# Tuning a nanobody against ClpS

The target was the ATP-dependent Clp protease adapter protein ClpS from Pelagibacterium.

Target sequence: MSDTSTKQRTQTKLKTARPKLHKVILINDDYTPREFVVKVLESVFRLAEPQAESIMMTAHQKGAAVIAVYTKEIAETKADEAIELSQQFGFPLMVTTEPEE

Starting nanobody: QVQLVESGGGLVQAGGSLRLSCAASGYIDEIFFIGWYRQAPGKERELVAGIFVDSGTTYYADSVKGRFTISRDNAKNTVYLQMNSLKPEDTAVYYCAAPLDDDTLPRYWGQGTQVTVSS

Backbone model:
Amino acid sequence: MSDTSTKQRTQTKLKTARPKLHKVILINDDYTPREFVVKVLESVFRLAEPQAESIMMTAHQKGAAVIAVYTKEIAETKADEAIELSQQFGFPLMVTTEPEE
Amino acid sequence: QVQLVESGGGLVQAGGSLRLSCAASGYIDEIFFIGWYRQAPGKERELVAGIFVDSGTTYYADSVKGRFTISRDNAKNTVYLQMNSLKPEDTAVYYCAAPLDDDTLPRYWGQGTQVTVSS
């Protein structure tokens, strides 16, 4: 099991640059059912059903949608969780991250 | 806990039909999705068809769309896979599974049921 959580204790405070935020982006695909996409958004990203449906429909209509914004490490962890859940079901869900400028 | 039992496999000639059954028992209220998966020798297990329990929405892999039909009998807690126009490429062990909706692997991948399609 890969441990991606930060082990760093808060002993290095006030000297760190403000962390750059990262978007987690849902990428449309033609194979993952809409109902499953909504389920992932609700369970992994803890979105309410109306918001999850809106994001799913945006990705369907525009090709991609921003799910949420986090620090880099959290964004990557959330994207990995979504992908792993999809793989357990056998769906090819695509979720990526990128810096928010 | 949930138990899933597959049945209905067998030997059939190409162009023929089979109907697989997946009987569910136990604590089934948490089931979100029931899927049929298949694994041919030397290949990874792949999702073939599935049904979302609450909505009845169905899913099919491209390789079986139009030939396979998934359905559910709520009174018997049973999901069926009607397989028509079978091809030798459909030869595999078929499994049903109900993956949990939290990052949890399916609890049960029974023994499976062999489907063999001869030319």
């Amino acid at each position: 099991m890969s441990d991606t959580s930060t082990k760093q204790r808060t002993q290095t405070k006030l000297k760190t640059a403000r962390p750059k935020l990262h978007k987690v982006i849902l990428i449309n695909d033609d194979y993952t059912p809409r109902e499953f996409v909504v389920k992932v958004l609700e369970s992994v990203f803890r979105l309410a059903e109306p918001q999850a449906e809106s994001i799913m429909m945006t990705a369907h209509q525009k090709g991609a949608a921003v799910i949420a914004v986090y620090t880099k490490e959290i964004a990557e962890t959330k994207a990995d969780e979504a992908i792993e859940l999809s793989q357990q079901f056998g769906f090819p869900l695509m979720v990526t991250t990128e810096p928010e400028e | 806990q949930v138990q899933l039992v597959e049945s209905g496999g067998g030997l059939v000639q190409a162009g023929g039909s089979l109907r697989l059954s997946c009987a569910a028992s136990g604590y089934i209220d948490e089931i979100f999705f029931i899927g049929w998966y298949r694994q041919a020798p030397g290949k990874e297990r792949e999702l073939v068809a599935g049904i979302f329990v609450d909505s009845g929405t169905t899913y099919y892999a491209d390789s079986v769309k139009g030939r396979f039909t998934i359905s559910r009998d709520n009174a018997k807690n049973t999901v069926y896979l009607q397989m028509n126009s079978l091809k030798p490429e459909d030869t595999a062990v078929y499994y049903c599974a109900a993956p949990l909706d939290d990052d949890t692997l399916p609890r049960y991948w029974g023994q499976g049921t062999q489907v063999t399609v001869s030319s």

Every structure and effect described here was predicted by computer, and none was measured.

## The aromatic residues of CDR1 and CDR2

Round 1 tried F32T, and the variant was predicted to bind the target far worse than the starting design. The binder's Phe32, in CDR1, had rested against target Lys39 and Phe89, whereas the threonine version could not be placed reliably on the target. Threonine was probably too short and polar to replace a ring lying between a lysine's hydrocarbon stem and another ring.

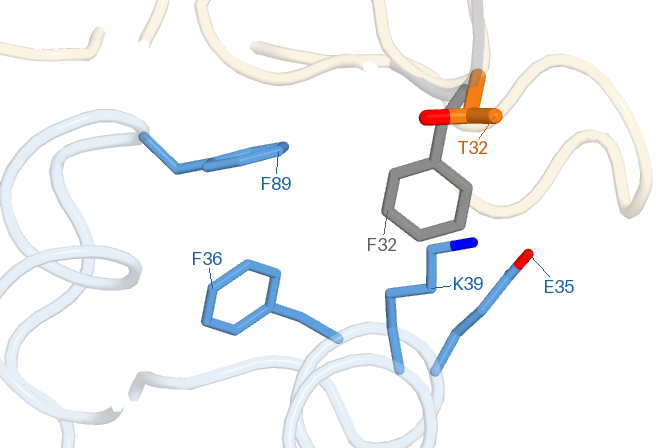
F32T overlaid on the earlier pose near target Lys39 and Phe89, with the old side chain gray, the new one orange and target residues blue. Here and below, any dashes link polar atoms that lie close in one sampled model; some don't hold up in repeat predictions, and the text doesn't count them.

Round 2 paired F32I with F52M, and the predicted outcome was a large loss of binding. The binder's Phe52, in CDR2, had lain against target Pro33, Glu35 and Phe36. Both replacements were hydrophobic, yet no trustworthy complex emerged. That suggested greasiness alone could not substitute for the two rings, though the blame could not be divided between them.

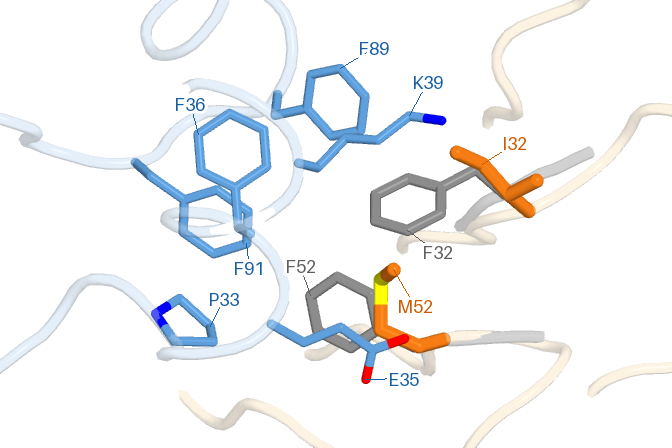
F52M and F32I overlaid on the earlier pose, with target Pro33, Glu35, Phe36, Lys39, Phe89 and Phe91.

In round 3, the F52V and L105V mutant was expected to bind far less avidly than the running best, still the starting design. The changes shortened both the CDR2 side chain facing target Pro33 and Phe36 and the CDR3 leucine that had touched target Gln88. The binding geometry became uncertain, and lost reach at either site could have been responsible.

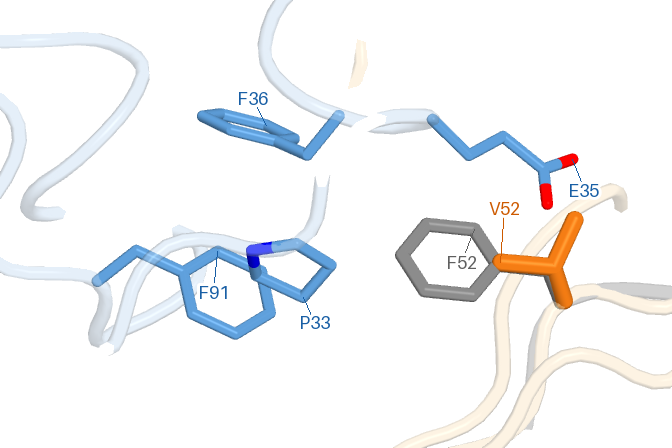
F52V superimposed on the earlier pose beside target Pro33, Glu35, Phe36 and Phe91.

What Y59I produced in round 4 was much weaker predicted binding. The binder's Tyr59, in CDR2, had covered target Pro33 and Phe91, and with isoleucine there was no dependable model of the interface. Flat aromatic faces sit well against proline and phenylalanine rings, a fit that a branched side chain presumably could not copy.

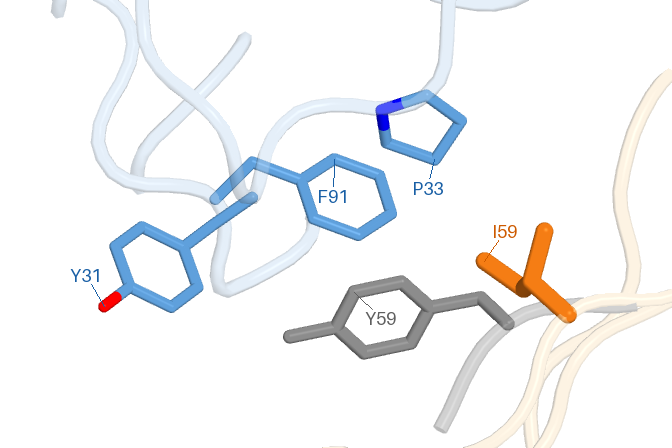
Y59I with target Tyr31, Pro33 and Phe91.

Round 5 combined F32Y and F33Y, and predicted affinity fell steeply. The two CDR1 rings had shared target Phe89, with the binder's Phe33 also reaching target Phe91. Each change added only a hydroxyl, but the nanobody no longer had a convincing placement. The cost of burying polar groups in a hydrophobic patch was a plausible cause.

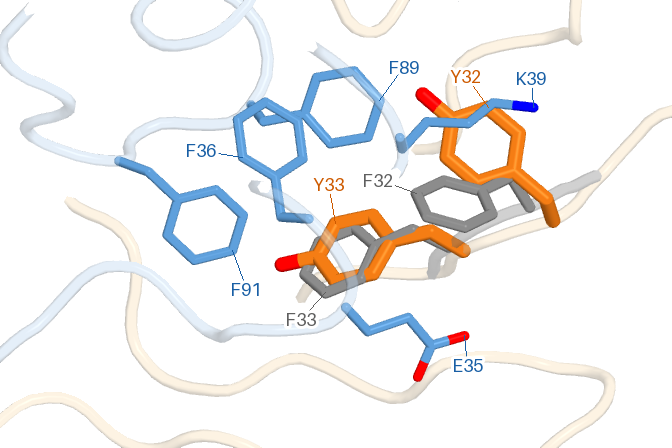
F32Y and F33Y overlaid on the earlier pose near target Phe36, Lys39, Phe89 and Phe91.

For F32Y with Y59R, in round 6, the computed result was much weaker binding. Arginine put a flexible, charged chain where a ring had met target Pro33 and Phe91, while the binder's position 32 again gained a hydroxyl. With no reliable structure to inspect, either change or both could have been at fault.

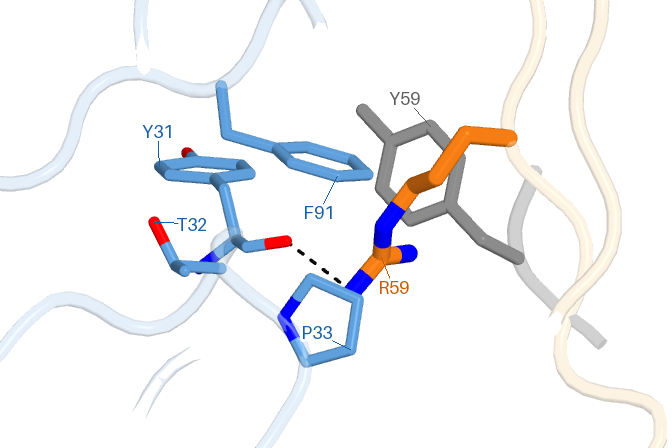
Y59R with target Tyr31, Thr32, Pro33 and Phe91.

Round 7 tested F52V alone, and this variant was predicted to bind far worse. No credible complex formed, so removing this ring was enough to do the damage seen in round 3, and the effect of L105V remained unknown. Valine likely could not span target Pro33, Glu35 and Phe36 as phenylalanine had.

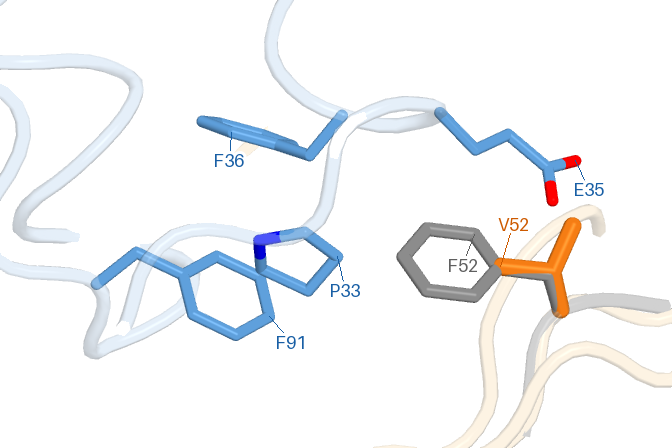
F52V laid over the earlier pose, with target Pro33, Glu35, Phe36 and Phe91.

The outcome of Y59H in round 8 was no real change in predicted binding. Histidine kept the tyrosine's contacts with target Pro33 and Phe91 and also touched target Tyr31. Set beside the isoleucine result, this suggested that a flat aromatic ring mattered more than hydrophobicity or the hydroxyl. The added contact brought no clear benefit, and the running best kept Tyr59.

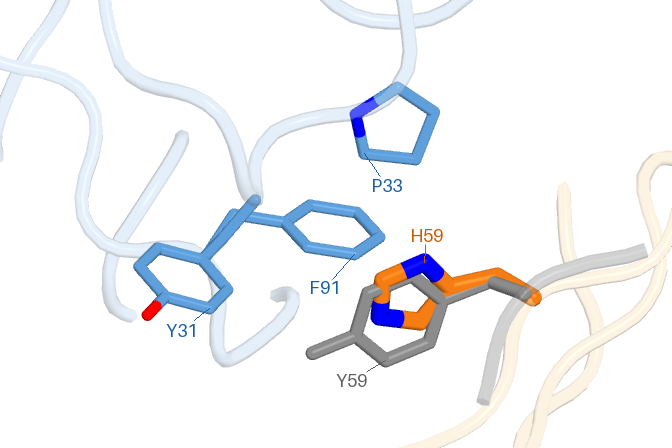
Y59H with target Tyr31, Pro33 and Phe91.

The round 9 mutant, F52I with Y59S, was expected to bind much less avidly than the running best. It lacked both CDR2 rings that had leaned on target Pro33, and its position on the target was unresolved. This agreed with the single changes at those sites, without showing how much each contributed here.

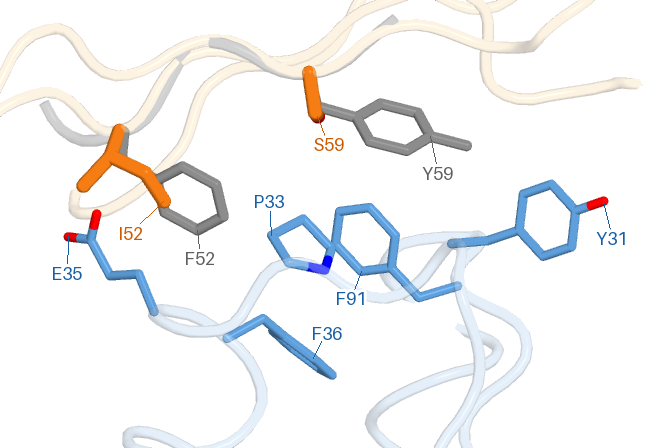
F52I and Y59S overlaid on the earlier pose, with target Tyr31, Pro33, Glu35, Phe36 and Phe91.

## Polar contacts, CDR3 and their neighbours

What F32M and S55H produced together in round 10 was far weaker modelled binding. The binder's Ser55, in CDR2, had formed a hydrogen bond with target Glu35. Histidine may have been too bulky to preserve it, and methionine removed the ring beside target Lys39 and Phe89. The complex was too uncertain to distinguish these explanations.

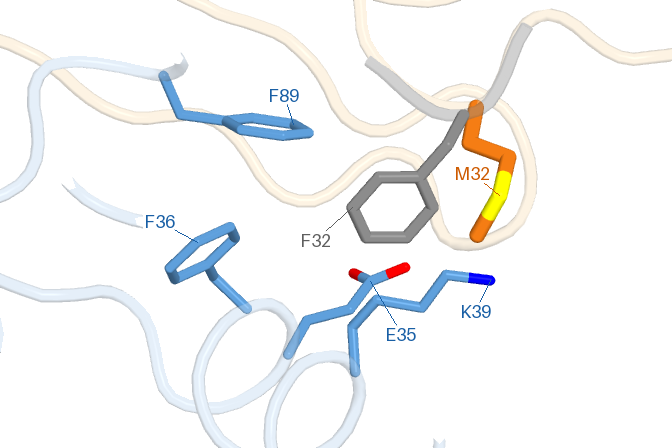
F32M superimposed on the earlier pose near target Glu35, Phe36, Lys39 and Phe89.

Round 11 introduced S55D and T104S, and predicted affinity dropped sharply. No dependable binding mode remained. The binder's Thr104, in CDR3, had only grazed target Gln88, whereas aspartate put a negative charge where serine had bonded to target Glu35. Repulsion between the acids seemed the likelier cause, but neither change was tested alone.

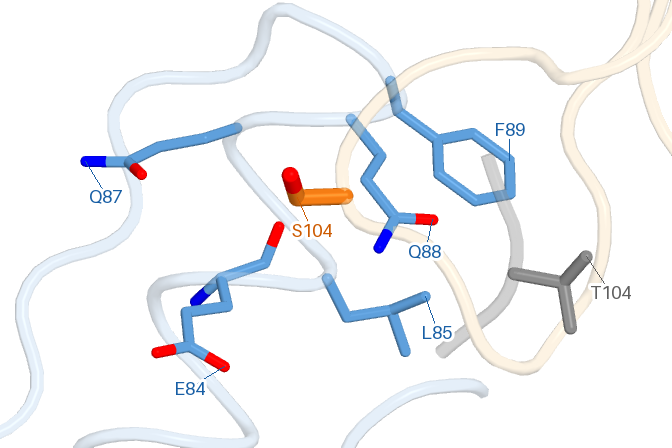
T104S overlaid on the earlier pose near target Leu85, Gln88 and Phe89.

For D103N with R107L, both in CDR3, round 12 computed much tighter binding. The binder's Asp103 had only brushed target Leu85 and Gln88, and its Arg107 had made no lasting contact. Afterwards, Asn103 made a backbone hydrogen bond with target Ser43, and Leu107 settled against target Gln88 and Phe89. The binder's Leu105 also gained contacts with target Lys39, Ser43 and Leu85, while its Asp101 stopped packing against Lys39.

Shedding two charges and adding a hydrophobic side chain apparently let the loop lie more closely against the target's helices, although the credit belonged to the pair. Both changes were carried forward in the new running best.

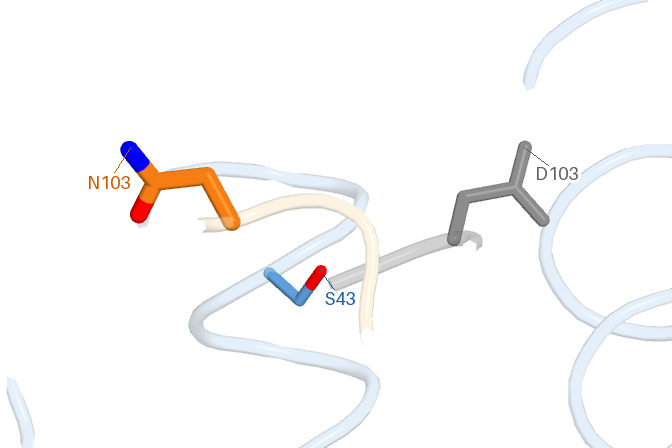
D103N beside target Ser43, with the old binder laid onto the new pose.

Round 13 added P99E to that design, and the variant was predicted to bind far worse. The binder's Pro99, in CDR3, had sat against target Phe89, and glutamate left no believable arrangement of the two proteins. A larger, charged side chain was probably hard to bury beside that ring.

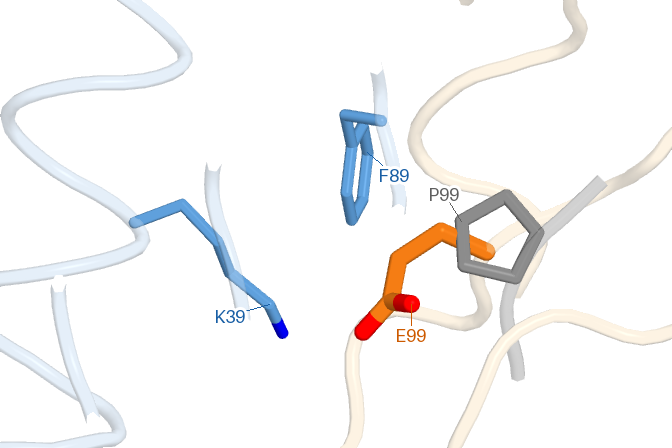
P99E with target Lys39 and Phe89.

The outcome of F32E with N103Q, in round 14, was a large predicted loss of binding. Glutamate could in principle have paired with target Lys39, but it sacrificed the ring that had also met target Phe89. Glutamine lengthened the residue that had bonded to target Ser43. No reliable complex was available to separate the effects, though round 1 made the missing ring a reasonable suspect.

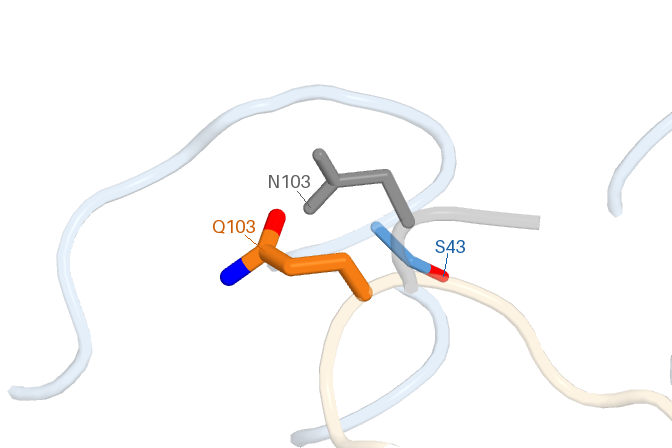
N103Q with target Ser43.

In round 15, the single F32Y mutant was expected to bind less avidly than the running best. The binder's Tyr32 still lay against target Lys39 and Phe89, but its Asn103 lost the bond to target Ser43, and its Leu105 lost contact with target Lys39 and Ser43. Keeping the ring seemed to preserve the local fit, while the hydroxyl may have disturbed the seating of CDR3.

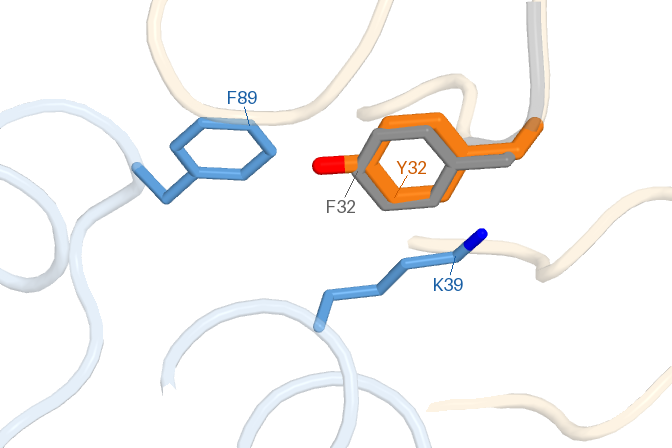
F32Y with target Lys39 and Phe89.

What T104N produced in round 16 was essentially unaltered predicted binding. The binder's Thr104 had by then been skimming target Ser43 and Leu85, and asparagine made no consistent contact. A backbone hydrogen bond appeared between binder Leu107 and target Gln88, perhaps offsetting the one lost between binder Asn103 and target Ser43. The change was not kept.

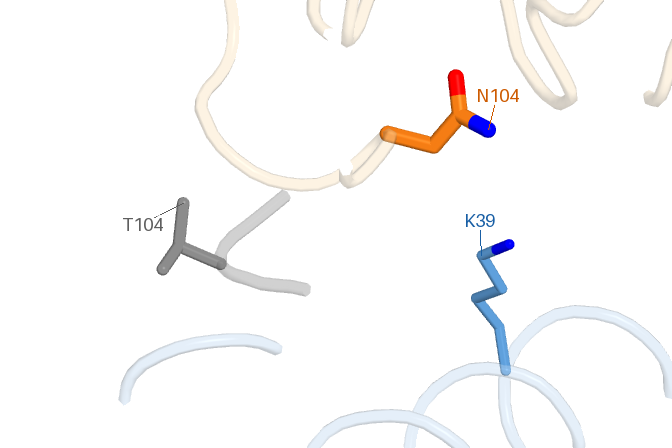
T104N with target Lys39, the old binder laid onto the new pose.

## Around target Glu35, Ser43 and Phe89

Round 17 combined T57R and N103Y, and predicted affinity went down a long way. In the running best, Thr57 of CDR2 had hydrogen-bonded to target Glu35, whereas arginine brought a positive charge close to target Arg34. The binder's Tyr103 leaned on target Ser43 in place of the backbone bond, and its Leu105 lost contact with target Lys39 and Ser43. Repulsion and a loosened CDR3 could both have contributed.

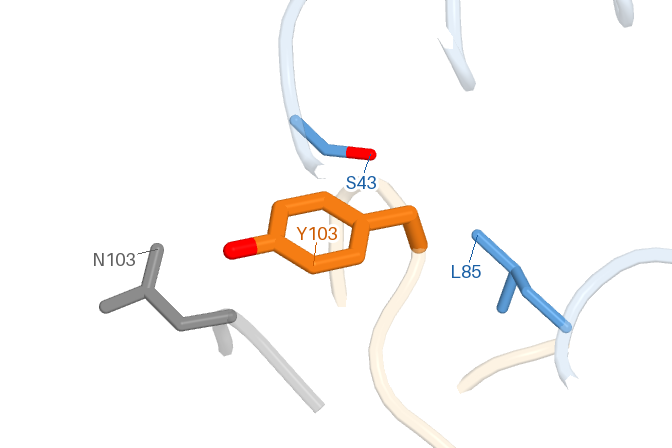
N103Y near target Ser43 and Leu85, with the old binder laid onto the new pose.

For T57N, in round 18, computed binding was about the same. Asparagine hydrogen-bonded to target Glu35 just as threonine had, suggesting that either compact, neutral donor could do the job. The running best retained Thr57.

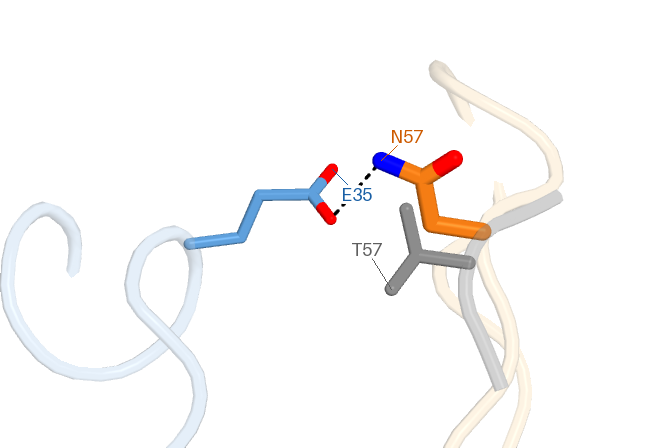
T57N with target Glu35.

Round 19 tried P99A, and the variant was predicted to bind the target better. Alanine touched target Phe89 as proline had, so the contacts did not explain the gain. It may have eased proline's constraint on the backbone while staying small and nonpolar, unlike the glutamate of round 13. The change was kept.

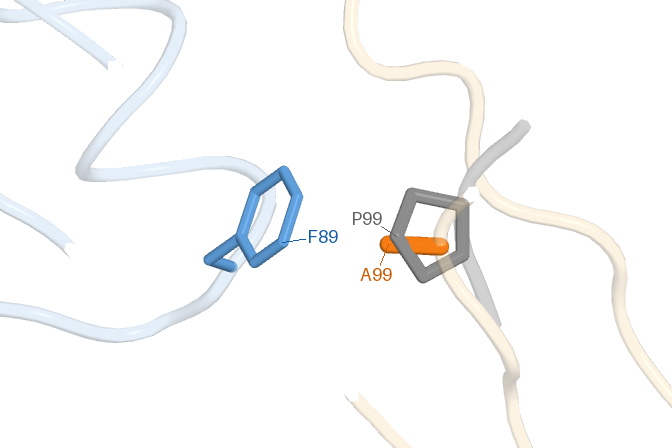
P99A with target Phe89.

## The interface as a whole

The best design carried P99A, D103N and R107L, all in CDR3. It was predicted to bind far better than the starting nanobody, and its interface was modelled with confidence.

Final nanobody: QVQLVESGGGLVQAGGSLRLSCAASGYIDEIFFIGWYRQAPGKERELVAGIFVDSGTTYYADSVKGRFTISRDNAKNTVYLQMNSLKPEDTAVYYCAAALDDNTLPLYWGQGTQVTVSS

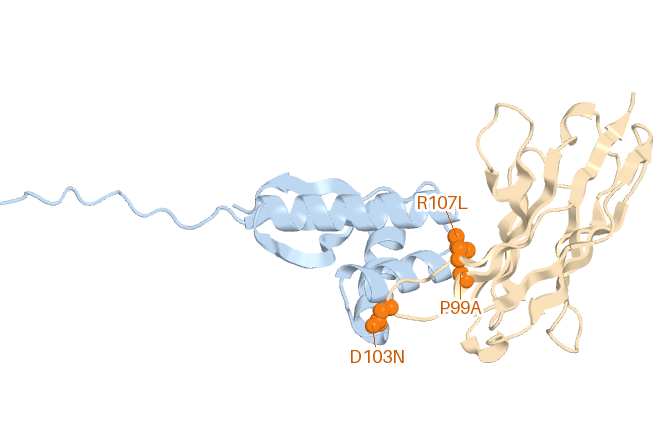
The whole final complex, with the target pale blue, the binder pale orange and the side chains changed by P99A, D103N and R107L as orange spheres.

The predictions favored aromatic rings over the target's patch of Pro33, Phe36, Phe89 and Phe91. On the binder, that meant phenylalanine at 32 and 52, and tyrosine or histidine at 59. The binder's Phe33 and framework residues Tyr37 and Leu47 also covered this patch, with Tyr37 hydrogen-bonding to the backbone of target Phe89, although none of these three was changed alone.

Around that core, the favored designs offered target Glu35 small, neutral hydrogen-bond donors, with serine at binder position 55 and threonine or asparagine at 57. The best design also kept a salt bridge from its Asp101 to target Lys39. Elsewhere in CDR3, the predictions preferred alanine at 99 and the pairing of Asn103 with Leu107, with Leu105 lying across target Lys39, Ser43, Leu85 and Phe89. Binder position 104 tolerated asparagine.

The clearest things to avoid in the binder were nonaromatic replacements at 32, 52 or 59, an added hydroxyl at 32, and glutamate at 99. The predictions also argued against placing like charges near target Glu35 or Arg34, though that evidence came only from paired changes.